The target is a DUF6714 family protein from an unclassified Pseudomonas.

Target sequence: MNWLEESKSLFATPRPDHFTNYQHCEECFEQDQTLLNSTIDDIGMEELGNPGWDPMCFVEPEGLIYYFPALVRLCLESSEEWSYIGQFLFHISYDGPQNRHVLTFSEAQRDFVVRFLDYLLETRAELISLYGEDDQLFAAIRIWSGQA

Starting binder sequence: LLDYLKGIGEMNKEELKELREALVEEGMEEGFTEDEFNAIIEAFIEANDLTPKEQYIAKTVNREFRIAVHKAQ

Backbone model:
Amino acid sequence: MNWLEESKSLFATPRPDHFTNYQHCEECFEQDQTLLNSTIDDIGMEELGNPGWDPMCFVEPEGLIYYFPALVRLCLESSEEWSYIGQFLFHISYDGPQNRHVLTFSEAQRDFVVRFLDYLLETRAELISLYGEDDQLFAAIRIWSGQA
Amino acid sequence: LLDYLKGIGEMNKEELKELREALVEEGMEEGFTEDEFNAIIEAFIEANDLTPKEQYIAKTVNREFRIAVHKAQ
């Protein structure tokens, strides 16, 4: 609860006109439309829950910032029946220290991510282990802490 | 293509990495679009009695294919 409200404050930005490089291909266009037709409060696993067709994989950095509170919410709602945590960890750790979101977030936003990752480690360890994502969590912590 | 996906539930991290790389390479060589490759992965999932974890793993192959296509452009 506190995490979601803090994320909405720290990641408050104007809604972009487009979320992806939508002119690149039909797939990018479709994912742009999905994000344009959604809201931070309503977007869920119907839109994001397929790791093979998650718009957040190719969203521009500005779009990830805009939707970041939704990703926080989905992580907090994750369970053994469905979890977004692994997809979240992928988005923020892909390419290691050169992850474009690490490079784009403000210092305050980066501090939030480190604190949130520590919270997930503390409170969701069993769920993360169930999906075999422990190493990716520790990698994300190292990347965002600057200890990579 | 589908033969590579046998036994994904028993694979460790290094085996899964090699599997994904092999499937992506084959998909790129065949010239599949992202929609076509996705359809192949989804057909595999539908044709087999996969656990939720196994379905998740299979879907990450499609994610890697999409990344590879975008990097090649």

Every structure and effect described here comes from a computational prediction of the interface, not from measurement.

## Variant 1

E34R/N62Q/R63K is a poorer predicted binder than the starting design, which remains the baseline. In the baseline, E34 on helix 2 lies against the target's E27. On helix 3, N62 hydrogen bonds to the backbone of target G52, while R63 rests on target P51, C57 and F90. The model cannot place the variant reliably, so the cause is unresolved.

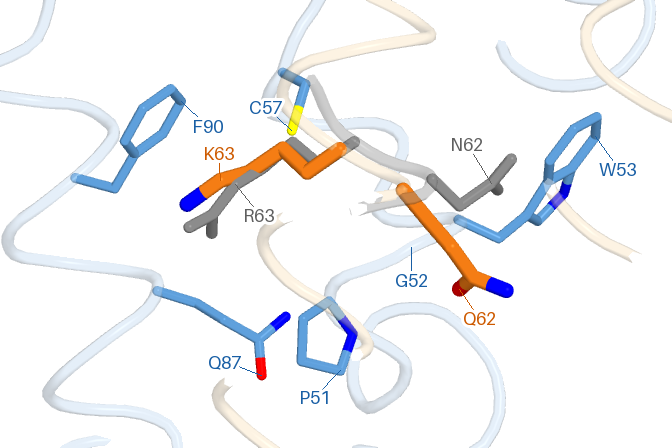
R63K and N62Q near target P51, G52, C57 and F90, with old side chains gray, new ones orange and target residues blue. Dashes in these pictures mark polar contacts in a single prediction; the text counts only contacts that most of the models share.

## Variant 2

A22V/N38H/K53R/K71A scores about level with the baseline and is not kept. On helix 2, H38 gains packing against the target's W53, while on helix 3, A71 gives up the lysine's hydrogen bond to target Y94. V22, on helix 1, makes no lasting contact, and R53 only grazes target L130, as the lysine did. These changes may be minor or may cancel.

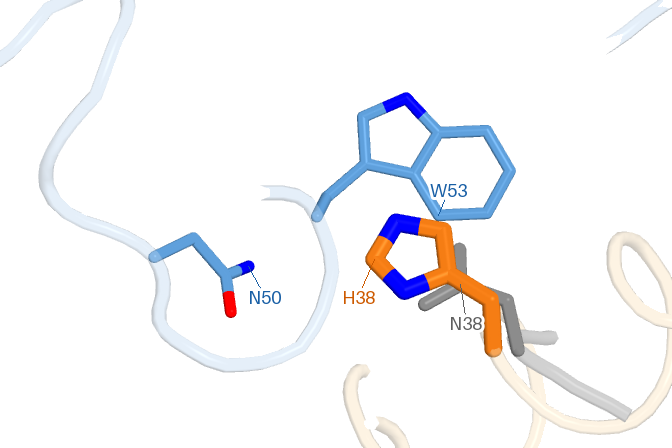
N38H beside target N50 and W53.

## Variant 3

Y56A is expected to be a much weaker binder and is dropped. This helix 3 tyrosine lays its ring on the target's P51 and hydrogen bonds to target E133. Alanine can do neither, and the binder no longer has a well-defined position, suggesting that Y56 is an anchor.

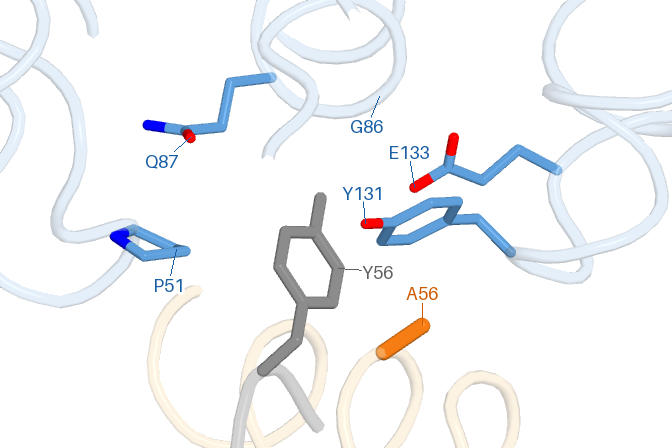
Y56A with target P51, G86, Q87, Y131 and E133.

## Variant 4

D35K scores far above the baseline and replaces it. The aspartate on helix 2 sat close to the target's E27 and E30, acid facing acids. Lysine forms a salt bridge with E30 and is long enough to pack on target W53. On helix 3, Y56 adds contact with target G86, and K59 makes a backbone hydrogen bond with target G52. Turning repulsion into attraction is the likely source of the gain.

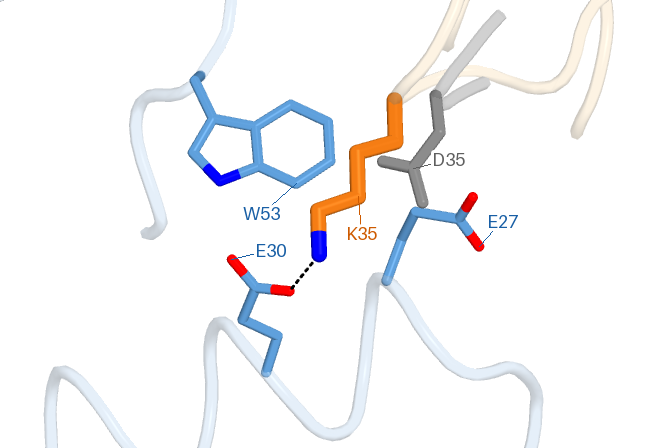
D35K with target E27, E30 and W53.

## Variant 5

With E34Q, the design is less likely to bind, by the model, and the baseline stands. Glutamine removes the charge next to the target's E27 and still packs against it. That looks like a relief of repulsion, so the contacts do not explain the loss.

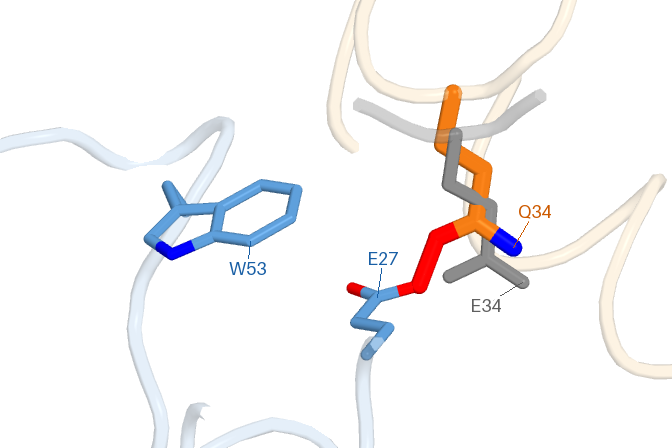
E34Q beside target E27 and W53.

## Variant 6

E34Q/K53R/N62G is predicted to bind more tightly and becomes the baseline. Q34 now also packs on the target's W53 and hydrogen bonds to the backbone of target G52, a role N62 gives up on becoming glycine. Binder N38 bonds to that backbone too, leaving W53, while the hydrogen bonds from binder E42 to target N50 and K59 to G52 disappear. Early in helix 3, R53 packs on target L130 and bonds to its backbone, and binder P52 meets target E81.

Removing the side chain at 62 may let helix 2 approach G52, which would explain why Q34 behaves differently here. No edit can be credited individually, though.

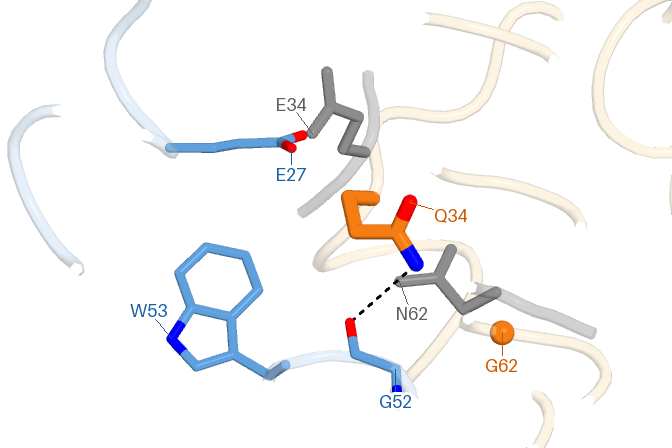
E34Q and N62G around target E27, G52 and W53.

## Variant 7

K35R/K59D/R63I/R66Y falls far below the baseline in score and is discarded. It alters the lysine paired with the target's E30 and strips positive charge from helix 3. There, K59 and R63 lay on target P51, and R66 paired with target E27, hydrogen bonded to Q31 and packed on F58. Losing that charge plausibly hurts against an acidic target, but the modelled complex is too uncertain to tell.

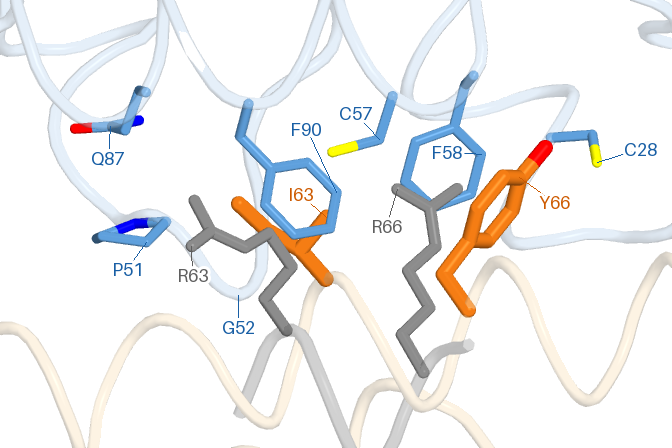
R66Y and R63I near target P51, C57, F58 and F90.

## Variant 8

G62K/H70F/Q73R is a much poorer predicted binder, so it is set aside. In the baseline, G62 sits beside the target's G52, H70 packs on target F58, and the terminal Q73 hydrogen bonds to target H24. Lysine might crowd G52, though without a dependable structure any of these edits could be responsible.

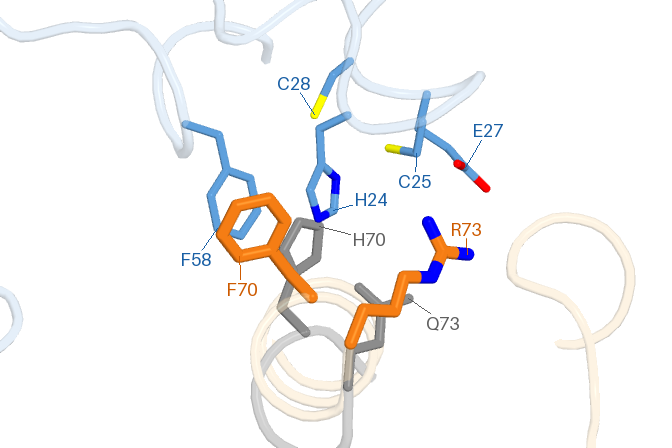
H70F and Q73R near target H24, C25, E27 and F58.

## Variant 9

Y4K leaves predicted binding essentially unchanged and is not adopted. The position is in the binder's N-terminal loop, where neither side chain makes steady contact with the target. Extra positive charge seems to offer little without a partner nearby.

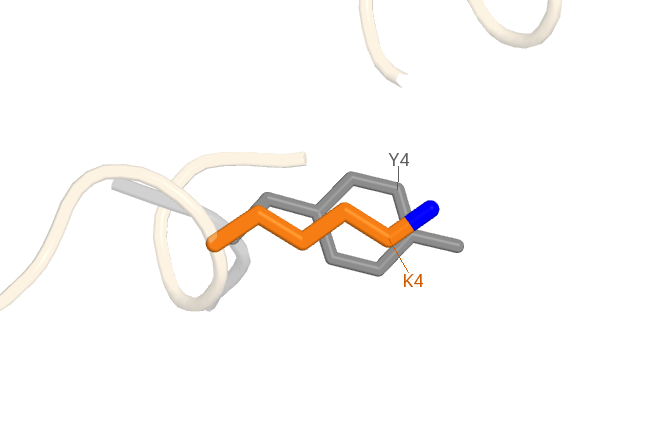
Y4K, with no target residue close enough to be drawn.

## Variant 10

P52F/K59R/I67M/Q73D is predicted to bind more weakly, and the baseline holds. Along helix 3, F52 extends from the target's E81 onto W82 and Y131, R59 adds target N50 and G52, and M67 adds target F58. But D73 loses the hydrogen bond to target H24, and both Q34 and N38 on helix 2 lose theirs to the G52 backbone. The extra packing may not make up for these polar contacts.

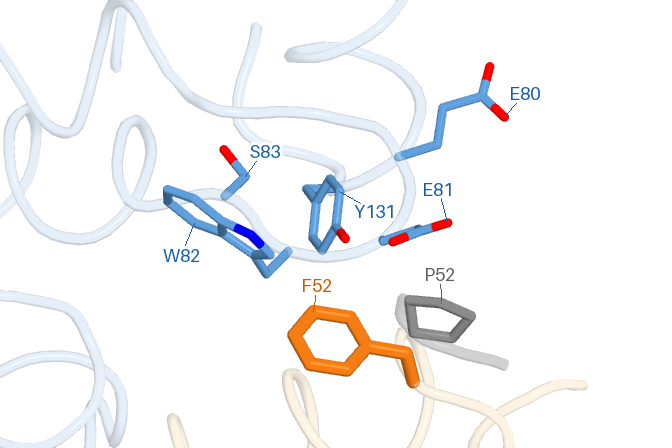
P52F with target E80, E81, W82, S83 and Y131.

## Variant 11

By the model, Y56L/K59E/I67F/H70L is far less likely to bind, and it is not retained. Of these helix 3 edits, leucine at 56 keeps the target's P51 and Y131 but loses G86 and the hydrogen bond to E133. L70 comes away from target F58, and R53 loses its bond to target L130. E59 still packs on P51, though it brings acid to an acidic target, and F67 keeps target F90 and Y94. The losses at 56 and 70 are reasonable suspects.

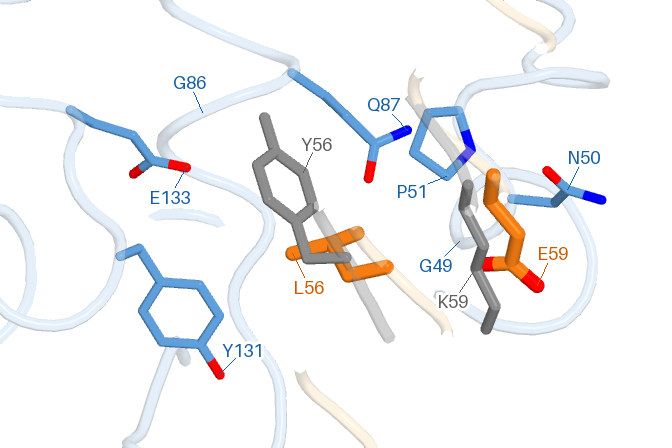
Y56L and K59E near target N50, P51, Y131 and E133.

## Variant 12

Y56F/R63S/I67K/H70V scores well below the baseline, a large drop, and goes no further. F56 holds only the target's P51. Serine at 63 hydrogen bonds to the P51 backbone and touches target F90 but no longer reaches C57. K67 places a charge among target C57, F90 and Y94, and V70 leaves target F58. Thinner coverage of this largely nonpolar surface probably contributes.

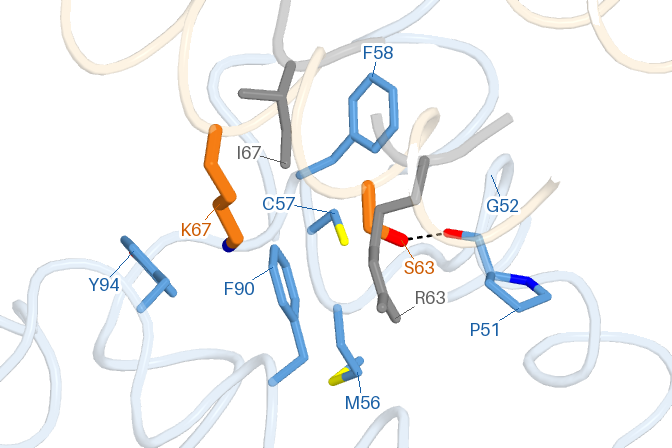
R63S and I67K near target P51, C57, F58, F90 and Y94.

## Variant 13

E42K/Y56F/I67V/K71L is expected to be a weaker binder and is passed over. F56 packs on the target's P51, G86, Q87 and Y131 but lacks the hydroxyl that bonded to E133. The shorter V67 loses target Y94 and only brushes F58 and F90. Positions 42, on helix 2, and 71 go from marginal contact to none, so the missing hydroxyl and smaller side chain at 67 are the likelier causes.

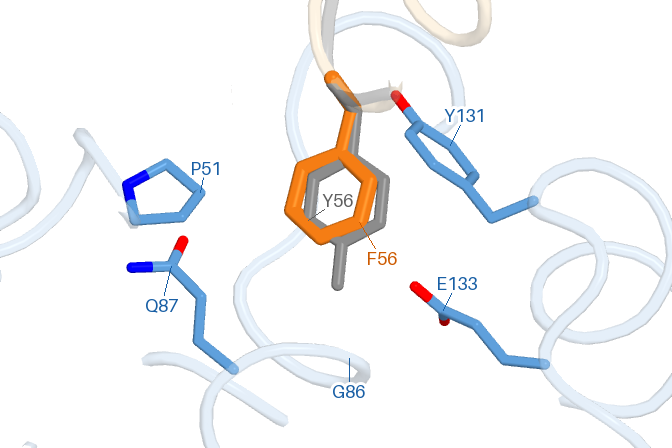
Y56F with target P51, G86, Q87, Y131 and E133.

## Variant 14

Y4K/N12T/I57L/K71A is a better predicted binder and takes over as the baseline. The loop residues K4 and T12 make no steady target contact. On helix 3, L57 just reaches the target's Y131, and A71 gives up a faint contact with target Y94. Binder H70 gains packing on target H24, while R66 loses its salt bridge to target E27. These shifts do not clearly account for the improvement.

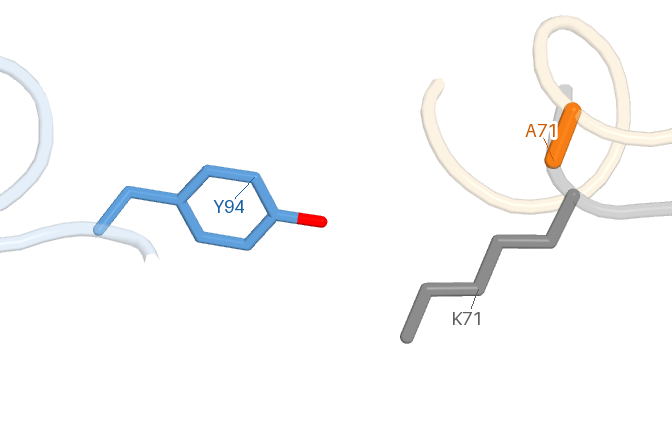
K71A beside target Y94.

## Variant 15

Q34T/K59N/R66L/I67F is predicted to bind about as well as the baseline, which stays. T34 hydrogen bonds to the target's E27 instead of G52, and N59 keeps target P51 while adding N50 and a backbone bond to G52. L66 trades the hydrogen bond to target Q31 for packing on E27 and W53, keeping F58. F67 exchanges target Y94 for C57 and stays on F58 and F90. Apparently nonpolar packing can stand in for arginine at 66, at least in this combination.

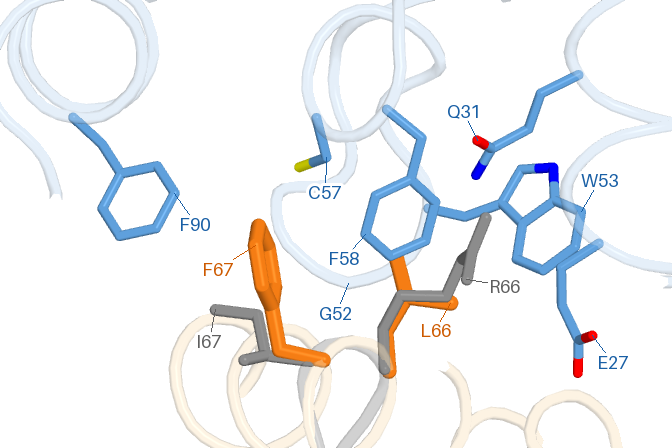
R66L and I67F near target E27, Q31, W53, C57, F58 and F90.

## Variant 16

R63N scores below the baseline and is not carried forward. Arginine spans the target's P51, C57 and F90, whereas asparagine reaches only P51. Binder H70 also loses target H24, and new salt bridges from K35 to target E26 and R66 to target E27 do not rescue the design. This suggests that arginine's long chain matters for packing, though its charge may also help.

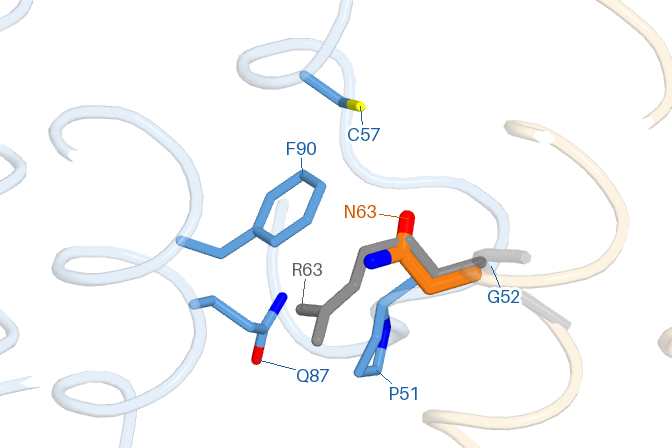
R63N with target P51, G52, C57, Q87 and F90.

## Variant 17

The model makes Q34E/L57V/R63Y far less likely to bind, and it is rejected. It restores the acid at 34, where glutamine bonded to the target's G52, shortens the residue near target Y131, and puts a rigid ring at 63. The ring may fit poorly where arginine lay across target P51, C57 and F90, but no reliable binding geometry emerges to check this.

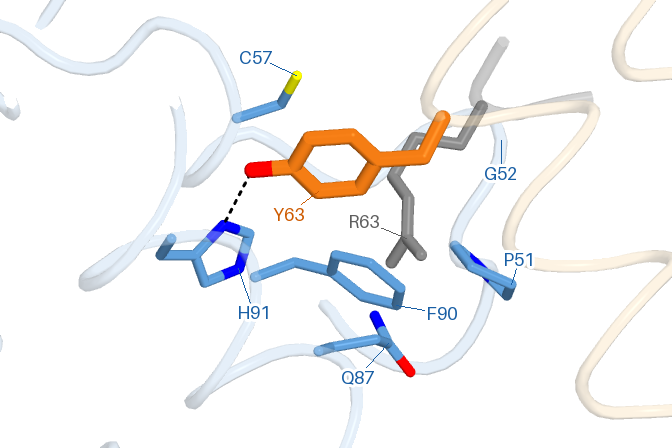
R63Y near target P51, C57, F90 and H91.

## Variant 18

K35F/R53F/R63W/Q73S is predicted to bind much more weakly, leaving the baseline in place. Aromatics replace the lysine paired with the target's E30, the arginine bonded to target L130, and the arginine on target P51, C57 and F90. Q73 had only glancing contacts. The variant's placement is uncertain, so lost charge and added bulk cannot be told apart.

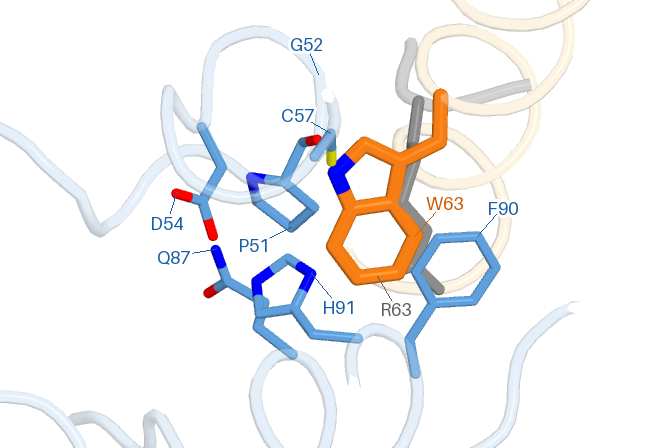
R63W near target P51, D54, C57, F90 and H91.

## The final design

The best design is variant 14, which carries Y4K/N12T/E34Q/D35K/K53R/I57L/N62G/K71A. It is expected to be a much stronger binder than the starting design, and its interface is modelled with confidence.

Final sequence: LLDKLKGIGEMTKEELKELREALVEEGMEEGFTQKEFNAIIEAFIEANDLTPREQYLAKTVGREFRIAVHAAQ

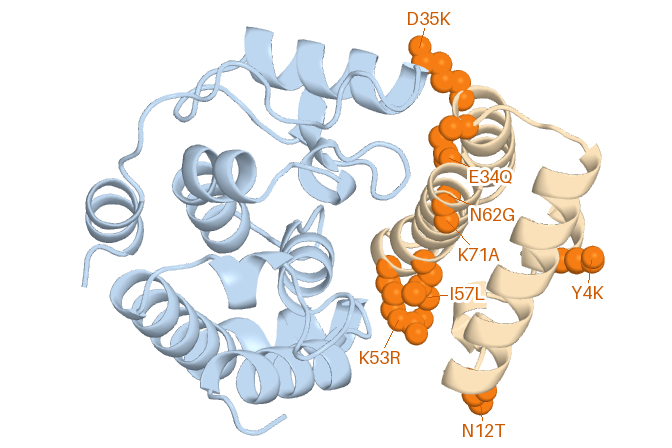
The final complex, with the target pale blue, the binder pale orange and side chains that differ from the start as orange spheres.

## What this target wants

The predictions favor a helix 3 that covers the target's P51, C57, F58, F90 and Y94. Binder position 56 does best as tyrosine, with its ring on P51 and its hydroxyl on target E133. Position 63 does best as arginine, long and flexible enough to span P51, C57 and F90. Position 67 appears to need a substantial hydrophobe, such as isoleucine or phenylalanine. Histidine at 70, on target H24 and F58, is worth keeping, although it was only changed alongside other edits. Positions 59 and 66 look more adaptable, while 4 and 71 seem to contribute little directly.

On helix 2, the clearest preference is for lysine at 35, facing the target's E30. Glutamine at 34, arginine at 53 and glycine at 62 are favored as a set, with hydrogen bonds from binder Q34 and N38 to the backbone of target G52, and from R53 to that of target L130. On helix 1, K13 pairs with target D135, but its importance is untested.

The predictions argue against an acid at 35, trimming Y56, and shorter or aromatic side chains at 63. They also caution against assuming that more contacts mean a better design, or that an edit behaves the same alone and in combination.